A lone tyrosine, set on a helix among aspartates and a glutamate, marks this site on a TfoX N-terminal domain-containing protein from Rhodobacterales. The binder is a nanobody of 124 residues. All structures and binding effects described here are computed, not measured.

Target: MSVSDDEIAHVYEVFDAIGGLSHRKMMGGASFYCEGQIFAILSSDGRIFLKAKGPFAESLAAEGSTKFEMEGGRGMHYWTLPDAALDDPDLAADWGRRALAAL

Starting nanobody: QVQLVETGGGLVQPGGSLRLSCTASGFTFDEYLMNWVRQAPGKGLEWLSLITRRGNSTSYADSVKGRFTISRDNAKNTLYLQMNSLQPDDTAVYFCARRARFRRLGRRSSISHWGQGTQVTVSS

The two are predicted to dock like this:
Amino acid sequence: MSVSDDEIAHVYEVFDAIGGLSHRKMMGGASFYCEGQIFAILSSDGRIFLKAKGPFAESLAAEGSTKFEMEGGRGMHYWTLPDAALDDPDLAADWGRRALAAL
Amino acid sequence: QVQLVETGGGLVQPGGSLRLSCTASGFTFDEYLMNWVRQAPGKGLEWLSLITRRGNSTSYADSVKGRFTISRDNAKNTLYLQMNSLQPDDTAVYFCARRARFRRLGRRSSISHWGQGTQVTVSS
């Protein structure tokens, strides 16, 4: 089963200030792109994650972000969007742009 | 006092095109993500498309992707839906819809206001 259209619309609202957004549905979730570059995912449980590793992932961890964990122990380079950004589109856009810059 | 008024519906042959307009008043239009939804006879509401406040991102339901285009003109407080390659199963009342403002306590937005709708009928 996939995430709902309403949940996908929520991610567009969160990253409203970035522009050039697109998505693809996948395996119960969705991946999000800015001008063809993947930077975020929406998991099947409705959480928003940014693509992050190295120093950028450390910055997210410092804000309380947690790493996406797949069943079976495989790690992915995705960390939750900080909670403060969920209701602040300018802050969300700043985090999203930093993710894009760190790719 | 919030008003959304849809126009542009009508009868069209399969393969035809229509452009719907929605004029907004009673609120600051450019502060809201806007949507189109439809209700076919005997069916529930179907979300079709959204456009972000600045118009710089859009999304579409799979059923209309590639055929429908949402746009907005914030200076004119107007939302548009260009519908191409219309088929009989596109027959429905089409509604312009405003989502509630995103807020921390309600992390998800929901559609809060609707227009009266405009009838689109696709028939040979």

Numbering runs sequentially along each chain and follows no antibody scheme. Every edit is to the nanobody, and each variant is compared with the template, the best design so far.

Does R53→A + R54→S + S109→Y cost anything in binding?

Prediction: No, it gains binding and becomes the template. The starting nanobody cannot be placed reliably on the target. Now the backbones of A53 and S54 in CDR2 hydrogen-bond to target D16, as does the serine hydroxyl, while Y109 in CDR3 rests against target D6. Small residues may let CDR2 close around the aspartate, but no single edit can be credited.

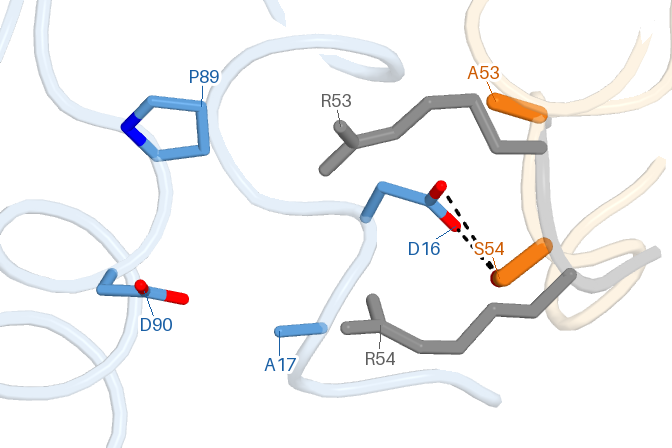
R53→A and R54→S near target D16, A17, P89 and D90, with old side chains gray, new ones orange and target residues blue. Only one of the repeated predictions is pictured each time, with dashes for its possible hydrogen bonds; a bond that most other predictions lack is treated as absent in the text.

How does the N56→G variant bind compared with the template?

Prediction: It binds about equally well, so the template stays. This CDR2 position loses contact with target G19 but keeps its main-chain hydrogen bond to target G20, which needs no side chain. Nanobody S57 also gains a bond to that glycine's backbone.

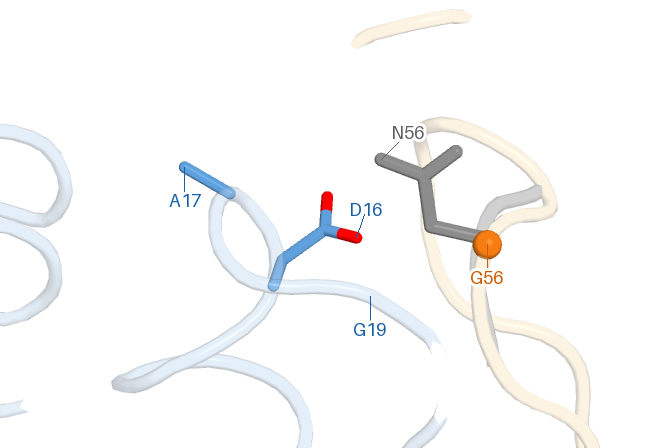
N56→G near target D16, A17 and G19.

Is S57→A a gain-of-affinity edit?

Prediction: No, it sharply reduces affinity. S57 in CDR2 lies against target Y12 and L21 and hydrogen-bonds to the latter's backbone. With alanine, no dependable binding mode emerges, suggesting that the hydroxyl anchors the loop.

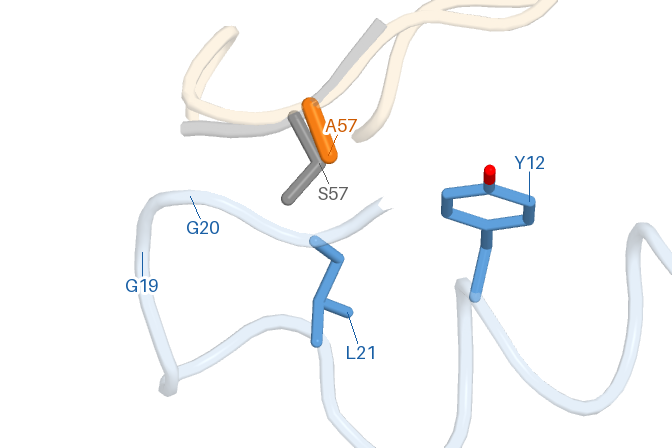
S57→A near target Y12, G19, G20 and L21.

Would the R101→G variant bind better or worse than the template?

Prediction: Neither, and the edit is not kept. Arginine and glycine at this CDR3 position both only graze target E13, so the charge seems to contribute little. Nanobody F102 picks up target V14 without evident benefit.

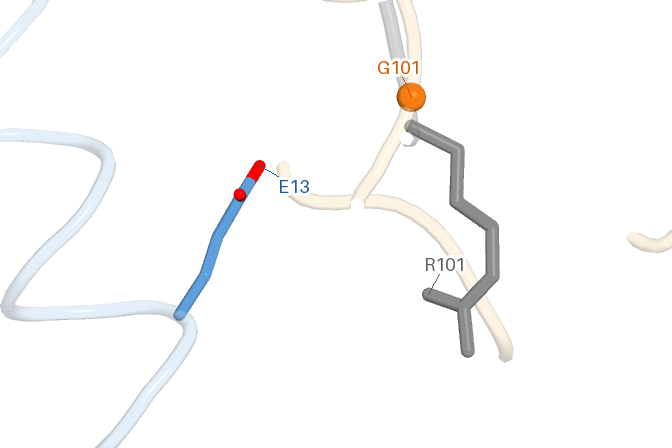
R101→G near target E13.

Would you expect A53→K to loosen the nanobody's hold?

Prediction: Yes, it loosens greatly. The backbone of nanobody A53 bonds to target D16, whereas the lysine variant has no reliable placement. A long side chain probably fits this turn poorly, even with a charge opposite to the aspartate's.

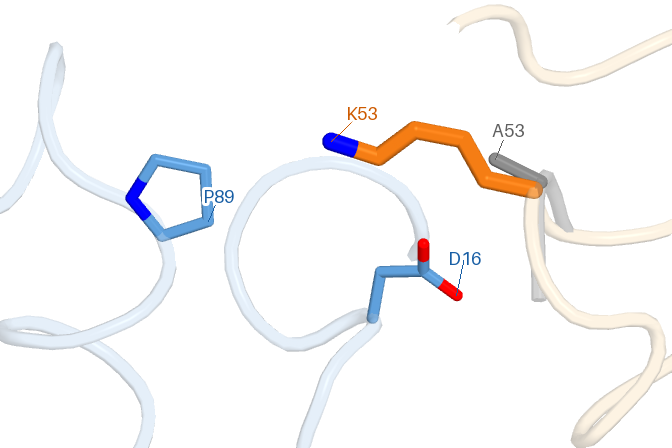
A53→K near target D16 and P89.

Does R103→N cost anything in binding?

Prediction: No, binding holds, and the template is unchanged. This CDR3 residue only brushes target D87 before and after, so there appears to be little to lose.

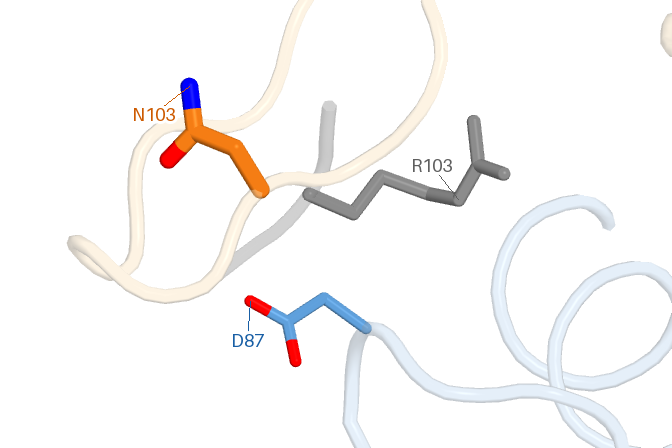
R103→N near target D87, with the old nanobody laid onto the new pose.

How does the L33→Y + S57→T + I111→V variant compare with the template?

Prediction: It binds far more weakly, with no trustworthy pose. In the template, CDR1's L33 lies against target A9 and E13, CDR2's S57 meets target Y12 and L21, and CDR3's I111 skims target D6. Added bulk at 33 or 57 could crowd the interface, but the three effects cannot be separated.

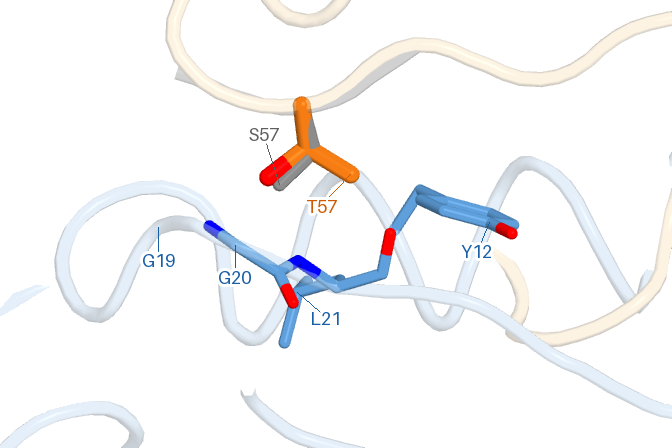
S57→T near target Y12, G19, G20 and L21, with the variant laid onto the earlier design's pose.

Is S110→K a gain-of-affinity edit?

Prediction: Yes, affinity improves, and this variant becomes the template. Either residue at this CDR3 position scarcely reaches target D6, and nanobody R99 loses a hydrogen bond to that aspartate's backbone. The contacts do not explain the gain, though lysine may be drawn to the acidic surface from a distance.

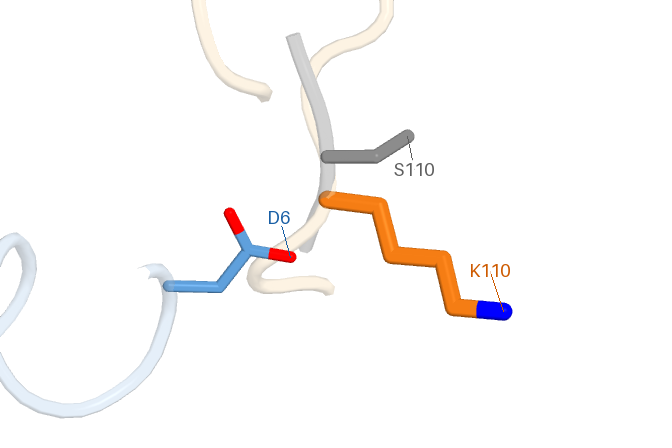
S110→K near target D6.

Would the S57→G variant bind better or worse than the template?

Prediction: Far worse. Glycine removes the side chain that touches target Y12 and bonds to target L21, and the nanobody's placement becomes uncertain. As with alanine, smallness without a hydroxyl seems insufficient.

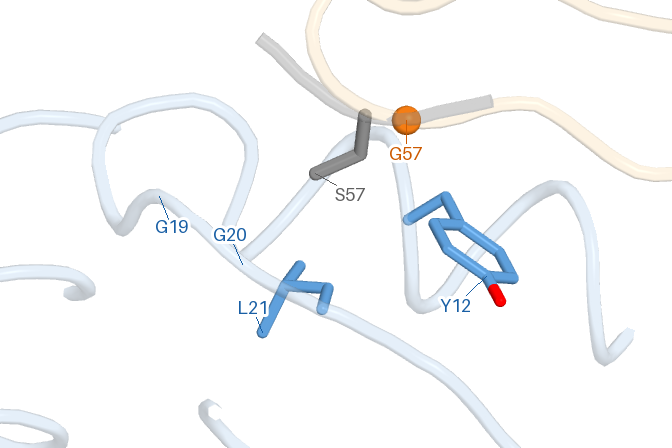
S57→G near target Y12, G19, G20 and L21.

Would you expect L33→V to loosen the nanobody's hold?

Prediction: Yes, severely. The CDR1 leucine covers target A9 and E13, a helical turn apart, while valine yields no convincing complex. Being shorter and branched nearer the backbone, valine probably cannot fill the same space.

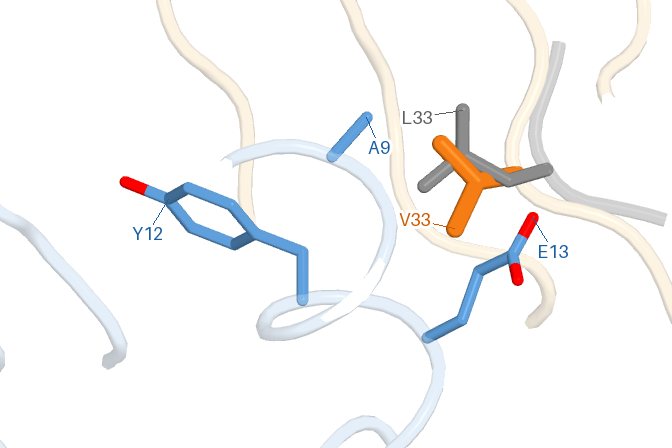
L33→V near target A9, Y12 and E13.

Does R101→K + F102→N + Y109→T cost anything in binding?

Prediction: No, binding holds, and the template stays. In CDR3, position 101 loses its faint contact with target E13, and 102 goes from resting on target H10 to grazing it. Position 109 trades close contact with target D6 and H10 for light touches on D6 and E13. These thinner contacts leave the even result unexplained.

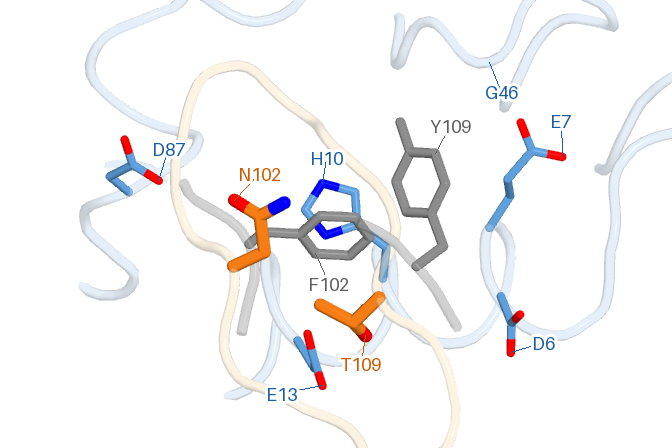
Y109→T and F102→N near target D6, H10, E13 and D87.

How does the S54→L variant bind compared with the template?

Prediction: It binds more weakly. Leucine keeps the backbone hydrogen bond to target D16 but cannot supply the one from serine's hydroxyl. That loss probably outweighs a new contact between nanobody L33 and target Y12.

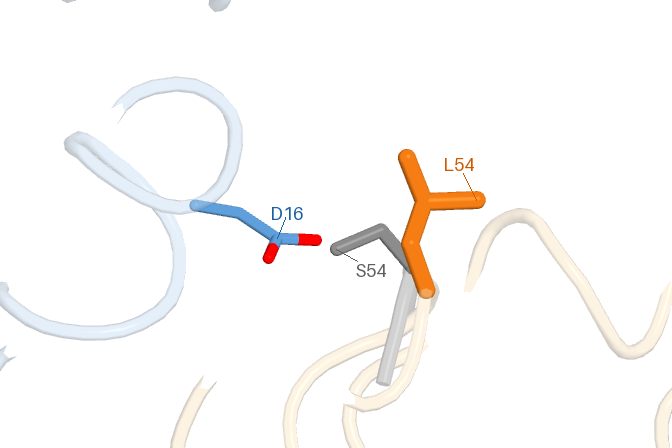
S54→L near target D16.

Is L105→G a gain-of-affinity edit?

Prediction: Yes, affinity improves greatly, making this the template. Neither residue at this CDR3 position keeps contact with the target. Elsewhere, however, nanobody L33, R104 and Y109 settle against target Y12, L86 and A9, respectively. Glycine may allow a bend in the loop that seats other residues better.

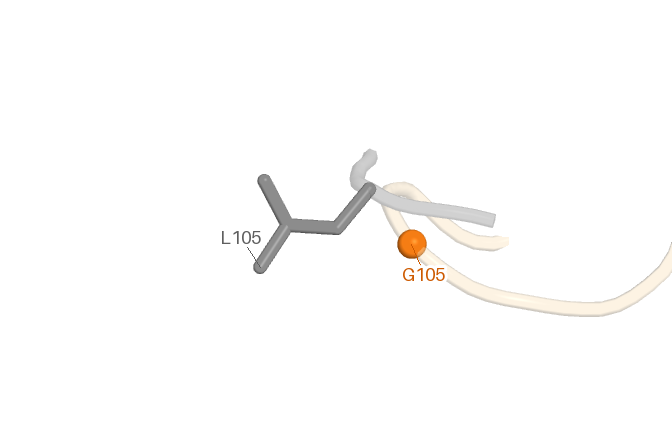
L105→G, with no target residue close enough to be drawn.

Would the T52→I variant bind better or worse than the template?

Prediction: Much worse. T52 in CDR2 nestles against target Y12 and D16 and hydrogen-bonds to the aspartate. The isoleucine variant cannot be positioned with confidence, plausibly because a larger, nonpolar group replaces the carboxylate's partner.

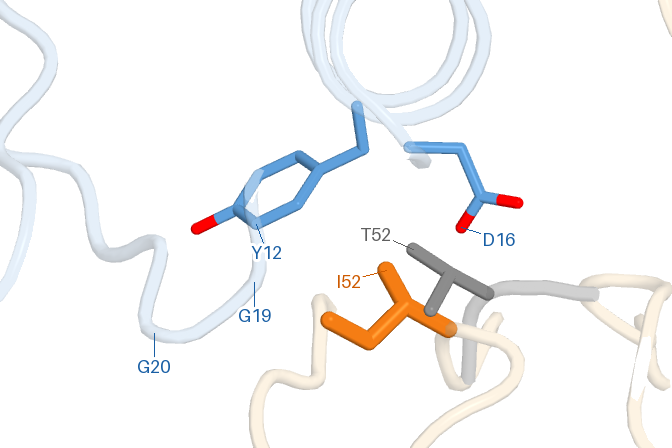
T52→I near target Y12, D16, G19 and G20.

Would you expect A100→D to loosen the nanobody's hold?

Prediction: No, it tightens it, and the edit joins the template. This CDR3 position has no lasting target contact before or after, but nanobody F102 now leans on target D87. The benefit is probably indirect, through the shape of the loop.

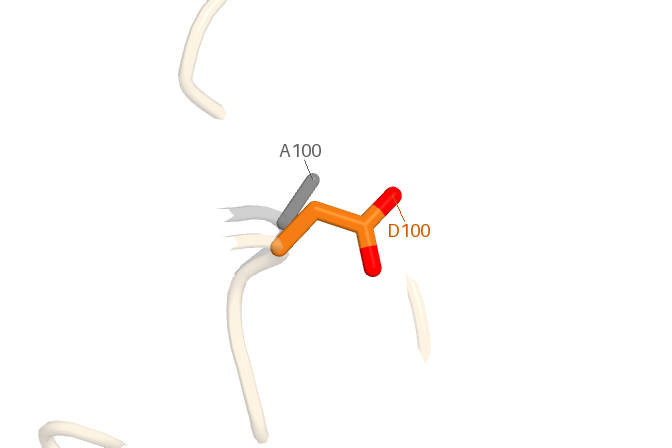
A100→D, with no target residue near enough to show.

Does R99→Y cost anything in binding?

Prediction: Yes, a great deal of binding is lost. Tyrosine at this CDR3 position still meets target D6 and A9, but a hydrogen bond replaces arginine's salt bridge to the aspartate. Nanobody R104 also loses its bond to target D83 and its contact with target L86. The charge pair may help hold the whole loop in place.

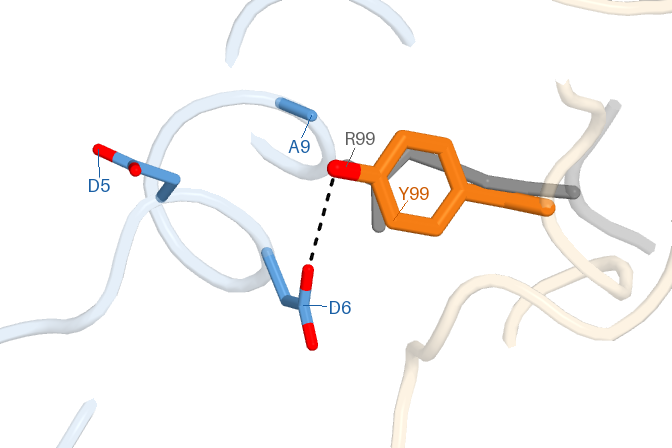
R99→Y near target D5, D6 and A9.

How does the S57→F variant compare with the template?

Prediction: It binds far more weakly. Serine's hydrogen bonds to the backbone of target G20 and L21 disappear, and the ring lies against target I8, A9, Y12 and H23. The pose shifts, and nanobody L33, L50 and T52 all lose their packing with target Y12. Despite some new contacts, the ring seems to wedge the nanobody out of position.

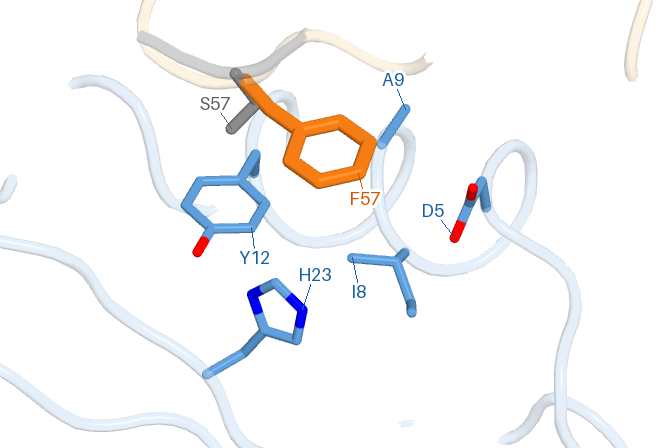
S57→F near target I8, A9, Y12 and H23, with the old nanobody laid onto the new pose.

Is S59→D a gain-of-affinity edit?

Prediction: No, it reduces affinity. Both residues at this CDR2 position sit against target Y12, but nanobody Y109 loses its packing with target D6. A carboxylate may be costly against an aromatic ring on an already acidic surface.

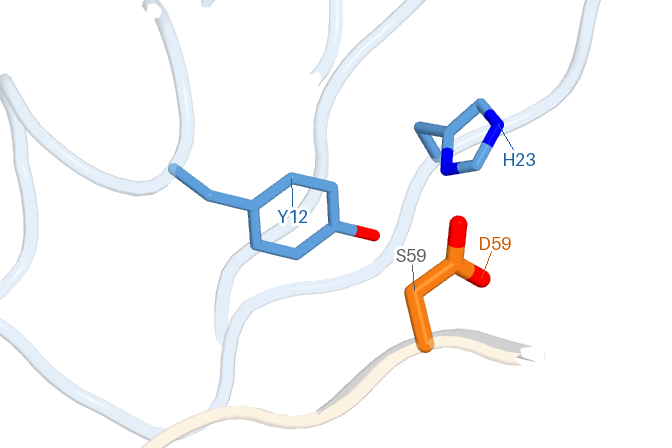
S59→D near target Y12 and H23.

The best design overall carries R53→A + R54→S + A100→D + L105→G + S109→Y + S110→K. It is predicted to bind far better than the start, with a confidently modelled interface.

Final nanobody: QVQLVETGGGLVQPGGSLRLSCTASGFTFDEYLMNWVRQAPGKGLEWLSLITASGNSTSYADSVKGRFTISRDNAKNTLYLQMNSLQPDDTAVYFCARRDRFRRGGRRYKISHWGQGTQVTVSS

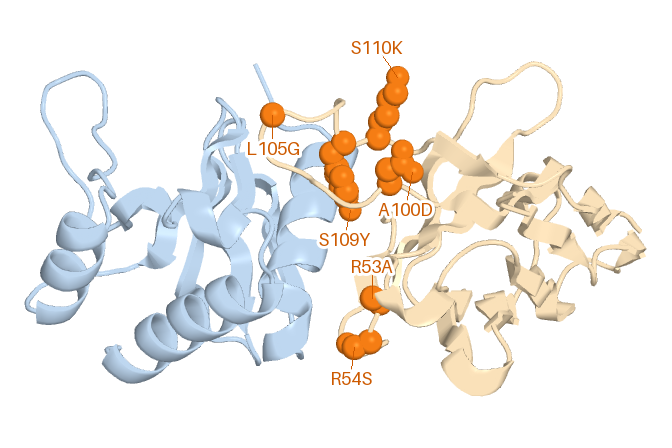
The final complex, with the target pale blue, the nanobody pale orange and side chains that differ from the start as orange spheres.

The predictions favor a binder that surrounds target Y12 and supplies hydrogen bonds to target D16. Nanobody L33, L50, T52, S57 and S59 enclose the tyrosine, with leucine preferred to valine at 33. The aspartate is best met by hydroxyls at nanobody positions 52 and 54, with a small alanine between them. Serine at 57 ties CDR2 to the backbone of target G20 and L21, and every variant replacing it fares far worse.

In CDR3, the predictions favor arginine at 99 to pair with target D6, along with glycine at 105, aspartate at 100 and lysine at 110, which help with little or no direct contact. Nanobody R104 forms a modelled salt bridge with target D87, though no variant tests it. The CDR3 rings at 102 and 109 cover target H10 but appear replaceable, as do the side chains at nanobody positions 56, 101 and 103.

The predictions argue against removing the hydroxyls at nanobody positions 52, 54 and 57, adding bulk at 53 or 57, or putting an acid at 59. Although the site is acidic, where a charge sits seems to matter more than the binder's net charge.